Side-chain changes in a nanobody against a staphylococcal ARD/ARD' family protein

The nanobody covered a chemically mixed surface on its target, an ARD/ARD' family protein from Staphylococcus. This surface included exposed tyrosines near the N-terminus, a hydrophobic patch edged by a lysine, and several acidic side chains.

Target sequence: MKLYYYNRKKETDNLNLISKILSEYGINSGKFDLKKTEYSVLDNSLPENTRIDLMDSYKNLERNFSNLNGFRRDLVILTKDFKYTNFILDKFSPIHFHFENEYWYLLDGKCEFGFLLNDGNKILVTLEKGEFLQVPECAWQWFDLTEDKNMAAIRYFYKTEKSPTKIEIDIG

Starting nanobody sequence: QVQLVESGGGLVQAEGSLRLSCLVSGDTFDISILGWYRQAPGKQREFVARIYANGSAYYADSVRGRFTISKDNSKKTLYLQMGSLQPEDTAVYYCRLRDLGGYWGQGTQVTVSS

Predicted complex (target, then binder):
């Protein structure tokens, strides 16, 4: 995991420091144990039953979320050769927020989350294989892929009682 | 308001060199993440190079060792020095500024003849 601090032009890959910094903004992060598979998780052609079995192999993680309001899960696979990858990136690379809490568990590859923090600071978090990142509800964010343009993640979604409305930042 | 204007595209022979420039308007050039992307005919837009405010640079595998990204904060200009050009480098090249999401330039055509 890498944290880049825009306003300070600084970066760190110290996981303990990153987790402490992010937790002060209500962003949980850490590591998890990967399951072995006989197939590549970076394969967009995986059958639906294989995708379900893959998510089910992480039931120990799912238990943290399965009793929460509005719980759902999915599997996201984005690759260079997937025809919808650029469409998805163009949709989520502008600044936005969601009304759901999200946890991203990266099974393979890399991705990037930008955050506009409540103190006006901006950060970029590079999420790597075997790492998880919380994306809090109503956090101003943007999403991108690294130069490799490959990632696979399990996502867990839940809502709190205080699901806020989408707010657009005036940046012009 | 951020505006990006690419220049320096054109026709060049294989093994030739070309330098692209991107003039950026706006106050955040110095702290922003800047990059070059390209789109070849019939293909999706792809990453070429990225530079962080601290000067750290990253490259796609297909261009590593041939292309160099750099910037001049005083001129608010991003550069791409392209060497050892091949026909497969033919594309529209876009500059990108990443601050509160991303901003794109209009693109500049690079054509490499065999």
């Amino acid at each position: 995991m890498k944290l880049y601090y825009y306003n300070r032009k600084k970066e760190t890959d110290n996981l303990n420091l990153i987790s402490k910094i992010l937790s002060e903004y209500g962003i949980n992060s850490g590591k998890f144990d990967l399951k072995k598979t006989e197939y590549s998780v970076l394969d967009n052609s995986l059958p639906e039953n294989t995708r379900i079995d893959l998510m089910d192999s992480y039931k120990n993680l799912e238990r943290n979320f399965s009793n929460l309001n509005g719980f759902r899960r999915d599997l996201v696979i984005l690759t260079k050769d997937f025809k919808y990858t650029n469409f998805i990136l163009d949709k989520f690379s502008p600044i936005h927020f969601h009304f759901e809490n999200e946890y991203w568990y990266l099974l393979d590859g890399k991705c990037e989350f930008g955050f506009l923090l409540n103190d006006g600071n901006k950060i970029l978090v590079t999420l790597e294989k075997g790492e998880f990142l919380q994306v809090p509800e109503c956090a101003w964010q943007w999403f991108d892929l690294t130069e490799d343009k490959n990632m696979a993640a399990i996502r867990y979604f839940y809502k709190t009682e205080k699901s806020p409305t989408k707010i657009e930042i005036d940046i012009g | 308001q951020v505006q990006l204007v690419e220049s320096g595209g054109g026709l060049v022979q294989a093994e030739g060199s070309l330098r692209l420039s991107c003039l950026v308007s706006g106050d955040t050039f110095d702290i922003s993440i800047l990059g070059w992307y390209r789109q070849a005919p019939g293909k999706q837009r792809e990453f070429v190079a990225r530079i962080y405010a601290n000067g750290s640079a990253y490259y796609a595998d297909s261009v590593r060792g041939r292309f160099t990204i750099s910037k001049d904060n005083s001129k608010k200009t991003l550069y791409l020095q392209m060497g050892s050009l091949q026909p497969e480098d033919t594309a529209v090249y876009y500059c990108r500024l990443r601050d509160l999401g991303g901003y794109w330039g209009q693109g500049t055509q690079v054509t490499v003849s065999s």

Residues are numbered sequentially along each chain, without an antibody numbering scheme. At the start, the binder's Ile33 (CDR1) and Tyr52 (CDR2) rested against target Tyr4. Binder Arg50, Arg96 and Arg98 formed salt bridges with the target's acidic pair, Glu112 and Asp144, while binder Leu100 (CDR3) lay in the hydrophobic patch. All structures and outcomes described here came from computation, and none was measured in an experiment. Each step altered the best design so far and was compared with it.

Step 1. Y52E+L100P+G101L came out behind in the prediction and was dropped. Binder Tyr52 had leaned on target Tyr4, and Leu100 on target Ile95, Leu116, Lys122 and Trp142, a patch that Gly101 only skirted. The variant could not be placed reliably, so its contacts were unknown. Losing an aromatic ring or constraining CDR3 with proline might have hurt, but the changes could not be separated.

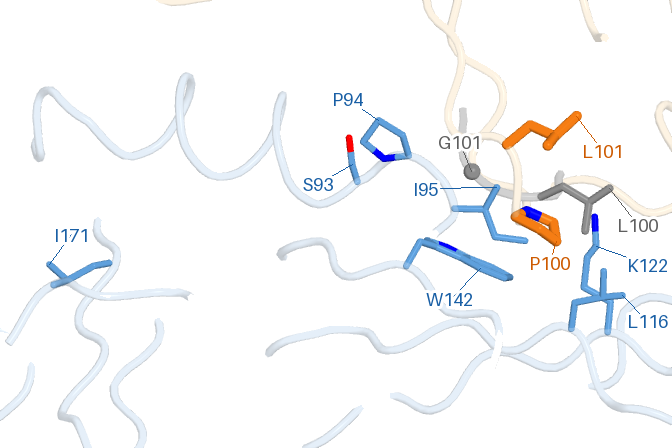
L100P and G101L near target Ile95, Leu116, Lys122 and Trp142, with old side chains in gray, new ones in orange and target residues in blue. Here and below, any dashes link polar atoms that lie close in one sampled model; only those that persist from model to model count as bonds in the text.

Step 2. G101R, in CDR3, was predicted to be damaging and was not kept. The glycine had brushed target Ser93, Pro94, Ile95 and Trp142. No dependable binding mode emerged with arginine, perhaps because a long, charged side chain suited this mostly nonpolar edge poorly.

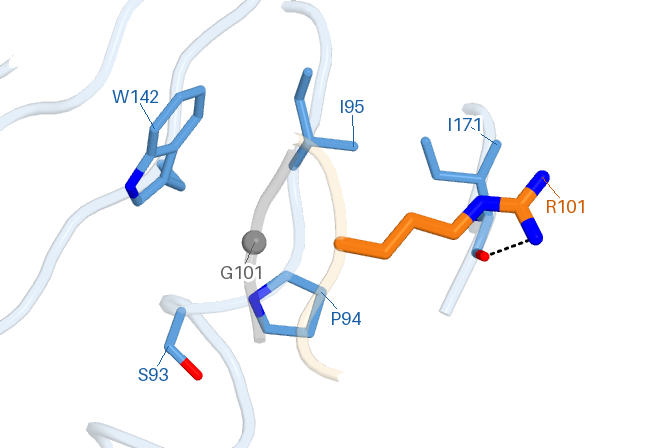
G101R beside target Ser93, Pro94, Ile95 and Trp142.

Step 3. With N54D+R98Y+L100S, the nanobody was predicted to bind more weakly, and the starting design stood. Binder Asn54 had made little contact, but Arg98 had paired with target Glu112 and Asp144, and Leu100 had covered the hydrophobic patch. The variant's position was uncertain. A small, polar serine would be a poor cover for that patch, although no single change could be blamed.

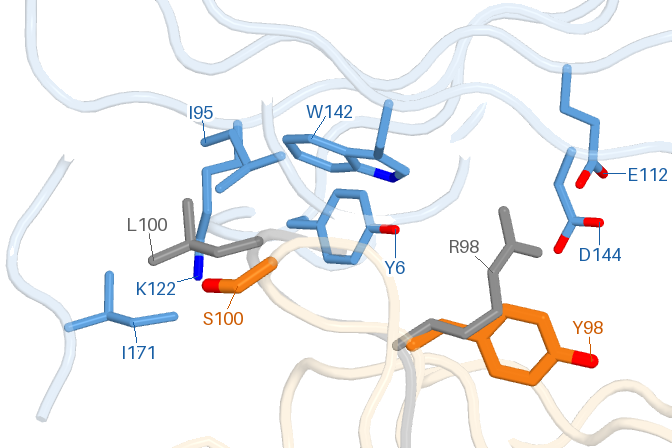
L100S and R98Y, superimposed on the earlier design's pose, near target Ile95, Glu112, Trp142 and Asp144.

Step 4. A53G, in CDR2, came out far ahead in the prediction and was carried forward. Glycine kept the backbone hydrogen bond to target Tyr4 and gave up alanine's contact with target Lys9. In CDR1, Asp30 gained a salt bridge to Lys9, and Ile31 gained a backbone hydrogen bond to Tyr4 and contact with target Tyr6. Framework Gln44 and Arg45 lost hydrogen bonds to target Phe82 and Lys149. Removing the methyl group may have let both loops settle closer to the target's N-terminal segment.

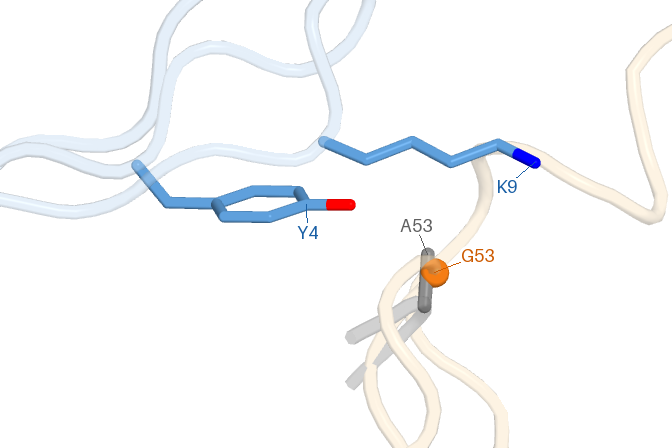
A53G next to target Tyr4 and Lys9.

Step 5. N54S, also in CDR2, was predicted to be advantageous and was retained. Asparagine had rested against target Lys9, whereas serine hydrogen-bonded to target Glu11. Binder Tyr52 also reached Glu11 and Asp99 met target Tyr6, while Gln44 lost its bond to target Asn86 and Arg98 lay less snugly against target Asp144. The short hydroxyl side chain seemed well placed to donate to the carboxylate.

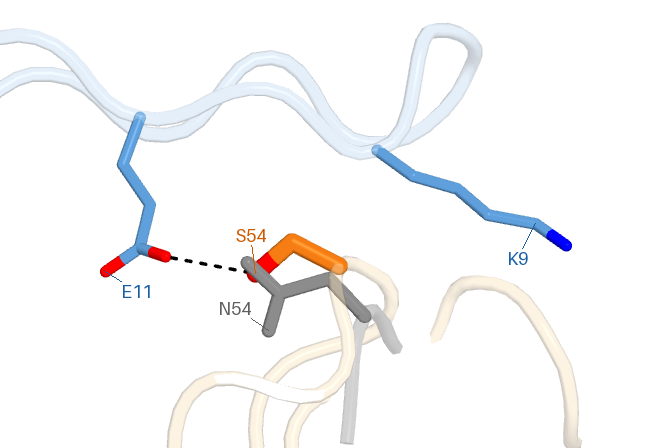
N54S with target Lys9 and Glu11.

Step 6. L100W fell far behind in the prediction and was discarded. Of leucine's target partners Ile95, Leu116, Lys122 and Trp142, tryptophan retained only Lys122, and binder Asp99 lost touch with target Tyr6. The fused rings probably could not fit the patch, so a larger hydrophobic residue ended up covering less of it.

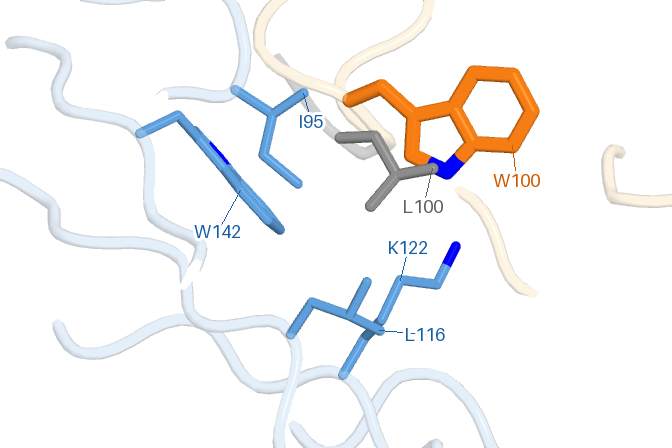
L100W among target Ile95, Leu116, Lys122 and Trp142.

Step 7. I31T, in CDR1, was predicted to be tolerated, with no clear gain, and was not adopted here. Threonine reproduced isoleucine's backbone hydrogen bond to target Tyr4 and its contacts with target Tyr6 and Lys9. Both residues branch at the beta carbon, which may explain why the smaller one sufficed.

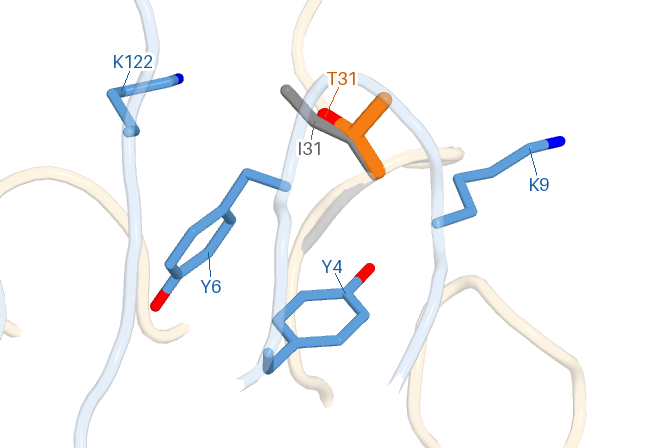
I31T alongside target Tyr4, Tyr6 and Lys9.

Step 8. I31T+A57I+L100Y was predicted to bind more tightly and became the best design so far. Thr31 again preserved the contacts of Ile31, and position 57 in CDR2 had no lasting contact before or after. Tyr100 lost target Leu116 but stayed against Ile95, Lys122 and Trp142, adding a hydrogen bond to Lys122 and a main-chain one with Ile95. Binder Arg98 traded a hydrogen bond to target Tyr6 for one to the backbone of Leu145, and Asp99 lay less closely against Lys122. Tyrosine, a single ring with a polar tip, was the likeliest source of the gain, but it was not tested alone.

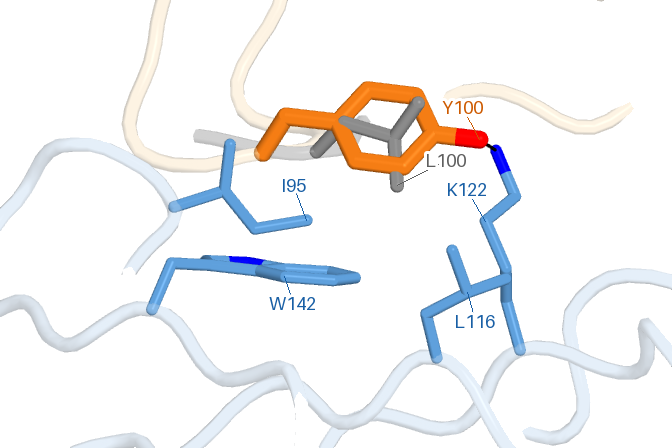
L100Y with target Ile95, Leu116, Lys122 and Trp142.

Step 9. T28D, in CDR1, left the prediction essentially unchanged and was set aside. Threonine had hardly reached target Lys122, while aspartate formed a salt bridge with it, and binder Gln44 regained its bond to target Asn86. An exposed ion pair may only just repay the cost of shedding water.

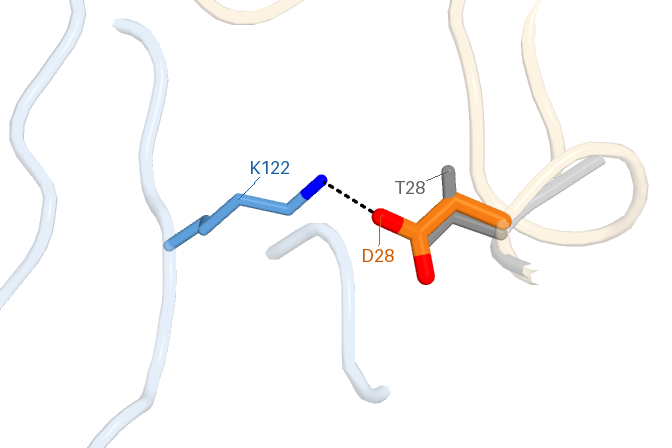
T28D near target Lys122.

Step 10. G101R, now on the Tyr100 background, was predicted to be strongly damaging and was rejected. Glycine had grazed target Ser93, Pro94 and Trp142, but arginine found no consistent partner. Binder Arg98 met Trp142 while losing its links to target Glu112 and Leu145, and binder Arg50 lost a salt bridge to target Glu147. The change appeared to disturb the surrounding interface without contributing anything itself.

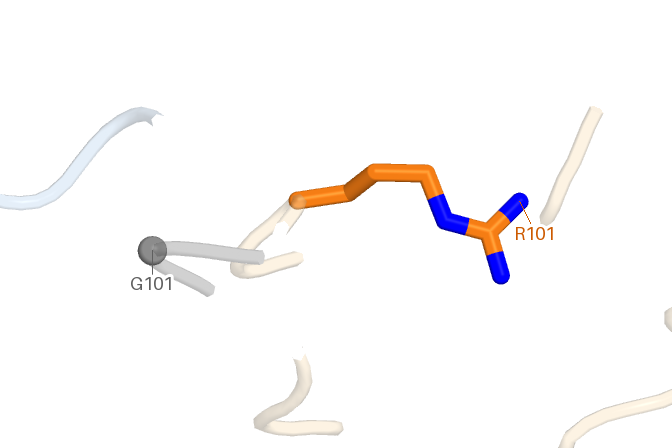
G101R with the earlier binder superimposed on the new pose, where no target residue is near enough to be drawn.

Step 11. T31S+Y58R+G101F came out behind in the prediction and went no further. Ser31 kept target Tyr4 and Lys9 but lost Tyr6, plausibly for lack of threonine's methyl group. In CDR2, Tyr58 had been at the fringe of target Glu11, whereas Arg58 paired with target Glu147 and approached the like charge of target Lys110. Phe101 reached target Ile95. Among other shifts, binder Arg50 lost Glu147, Tyr52 lost Glu11 and Arg98 lost target Leu145. The new contacts apparently did not cover the losses.

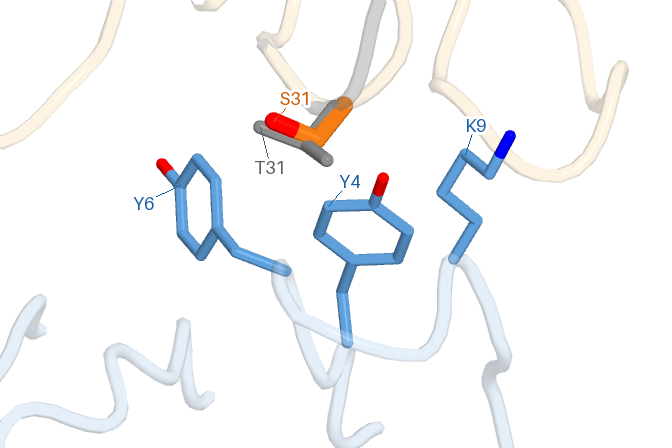
T31S beside target Tyr4, Tyr6 and Lys9.

Step 12. For I33L+G53I+Y100W, much weaker binding was predicted, and the changes were dropped. Binder Ile33 had touched target Tyr4 and Tyr6, Gly53 had bonded to Tyr4, and Tyr100 had occupied the hydrophobic patch. No trustworthy arrangement was found for the variant. Steps 4 and 6 made bulk at position 53 and tryptophan at 100 plausible causes, leaving the effect of Leu33 unknown.

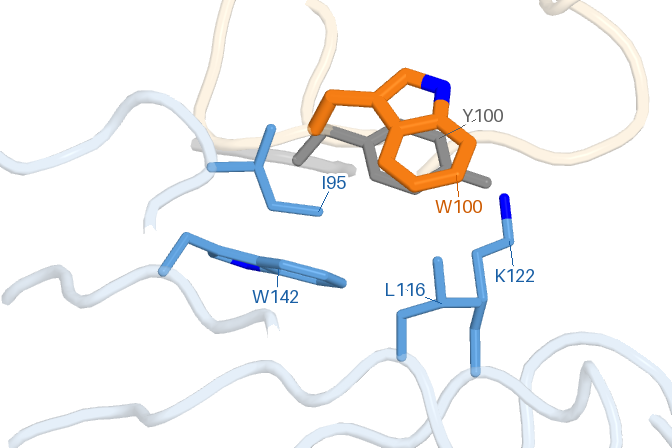
Y100W against target Ile95, Leu116, Lys122 and Trp142.

Step 13. D30S+S56T+R98Y came out ahead in the prediction, and all three changes were kept. In CDR1, Ser30 replaced the salt bridge to target Lys9 with a hydrogen bond. In CDR2, Thr56 kept serine's hydrogen bond to target Glu11 and added close contact with it, while binder Tyr58 gained a hydrogen bond to target Lys2. Tyr98 gave up arginine's bonds to target Glu112, Asp144 and Leu145, and only grazed Trp142 and Asp144. Those bonds were evidently dispensable in this combination, but the contacts did not establish which change helped.

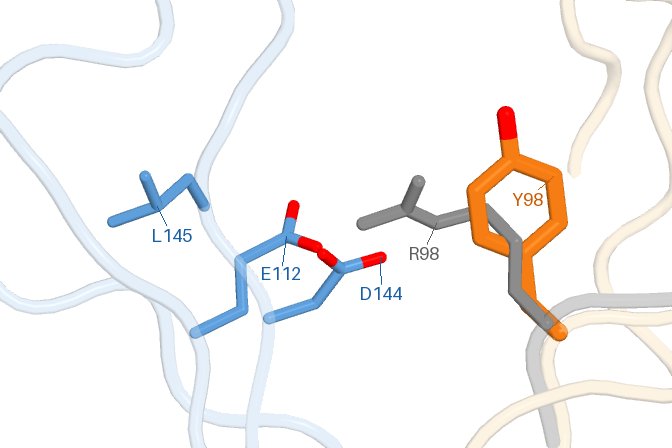
R98Y near target Glu112, Asp144 and Leu145.

Step 14. R50T+Y52F+G53F, all in CDR2, was predicted to be very damaging and was not retained. Binder Arg50 had paired with target Glu112, while Tyr52 and Gly53 had held target Tyr4. The variant's placement was unresolved. Removing the charge or putting a ring where glycine had allowed a close approach could each have been responsible.

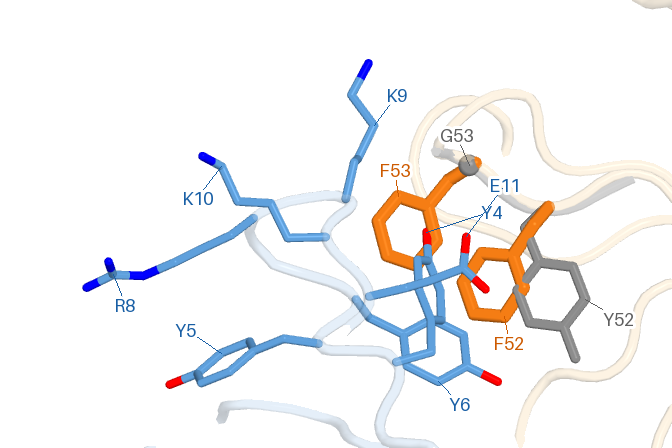
Y52F and G53F, superimposed on the earlier design's pose, near target Tyr4, Tyr6, Lys9 and Glu11.

Step 15. T28D, on this newer background, was predicted to be neutral and was left out. Aspartate again turned a marginal contact with target Lys122 into a salt bridge. Binder Asp99 and Tyr100 already engaged that lysine, so another partner may have had little to add.

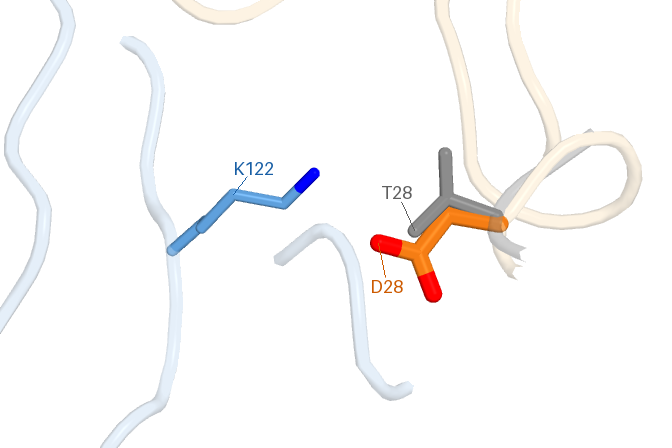
T28D and target Lys122.

Step 16. T31W+R50N+S54Y finished far behind in the prediction and was discarded. Binder Thr31 had fitted against target Tyr4, Tyr6 and Lys9, Arg50 had paired with target Glu112, and Ser54 had bonded to target Glu11. The modelled complex was too uncertain to interpret. Large rings may have crowded the N-terminal segment, although the lost charge could also have mattered.

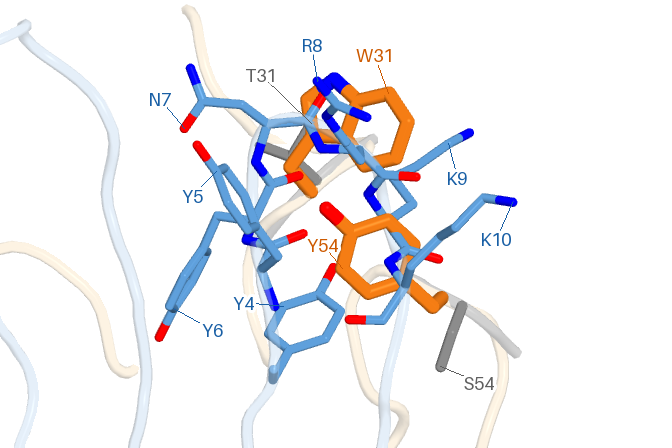
S54Y and T31W, superimposed on the earlier design's pose, along target Tyr4, Tyr6 and Lys9.

Step 17. I33V, in CDR1, was predicted to be tolerated without benefit, so isoleucine stayed. Valine touched target Tyr4 and Tyr6 just as isoleucine had, suggesting that the extra carbon was not needed.

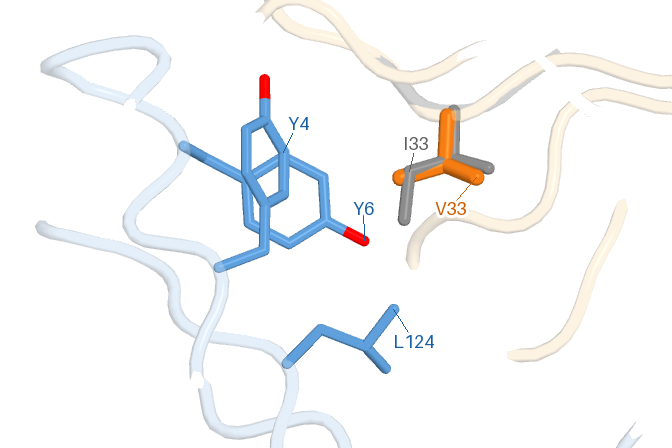
I33V with target Tyr4, Tyr6 and Leu124.

The best design overall was that of step 13, carrying D30S+I31T+A53G+N54S+S56T+A57I+R98Y+L100Y. It came out far ahead of the starting nanobody in the prediction, and its interface was modelled with confidence.

Final nanobody sequence: QVQLVESGGGLVQAEGSLRLSCLVSGDTFSTSILGWYRQAPGKQREFVARIYGSGTIYYADSVRGRFTISKDNSKKTLYLQMGSLQPEDTAVYYCRLYDYGGYWGQGTQVTVSS

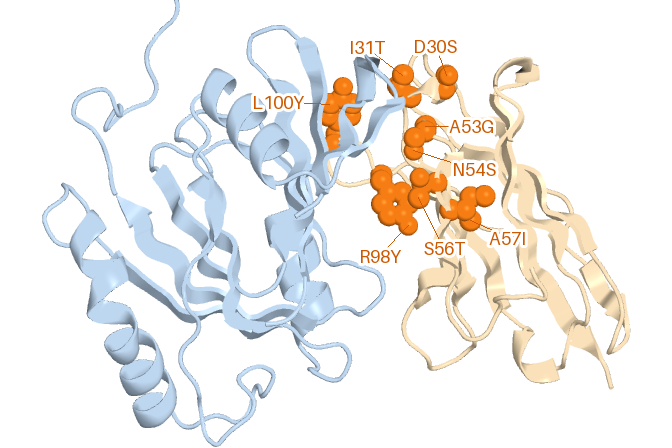
The whole final complex, with the target in pale blue, the binder in pale orange and side chains that differ from the start as orange spheres.

Against this target, the predictions favored compact residues along the N-terminal segment. These were glycine at binder position 53, beta-branched side chains at 31 and 33 against target Tyr4 and Tyr6, and small hydroxyl residues at 54 and 56 facing target Glu11. Binder Tyr52 remained against Tyr4, while Arg50 and Arg96 matched target Glu112 and Asp144, though none of these binder residues was changed alone. Position 100 suited leucine or, apparently better, tyrosine, which covered target Ile95 and Trp142 and bonded to Lys122 alongside binder Asp99. The predictions argued against tryptophan at 100 and arginine at 101 and, less directly, against bulky residues at 31, 53, 54 and 101. Salt bridges were an unreliable guide, since adding one at position 28 brought no predicted gain and the best design did without those at 30 and 98.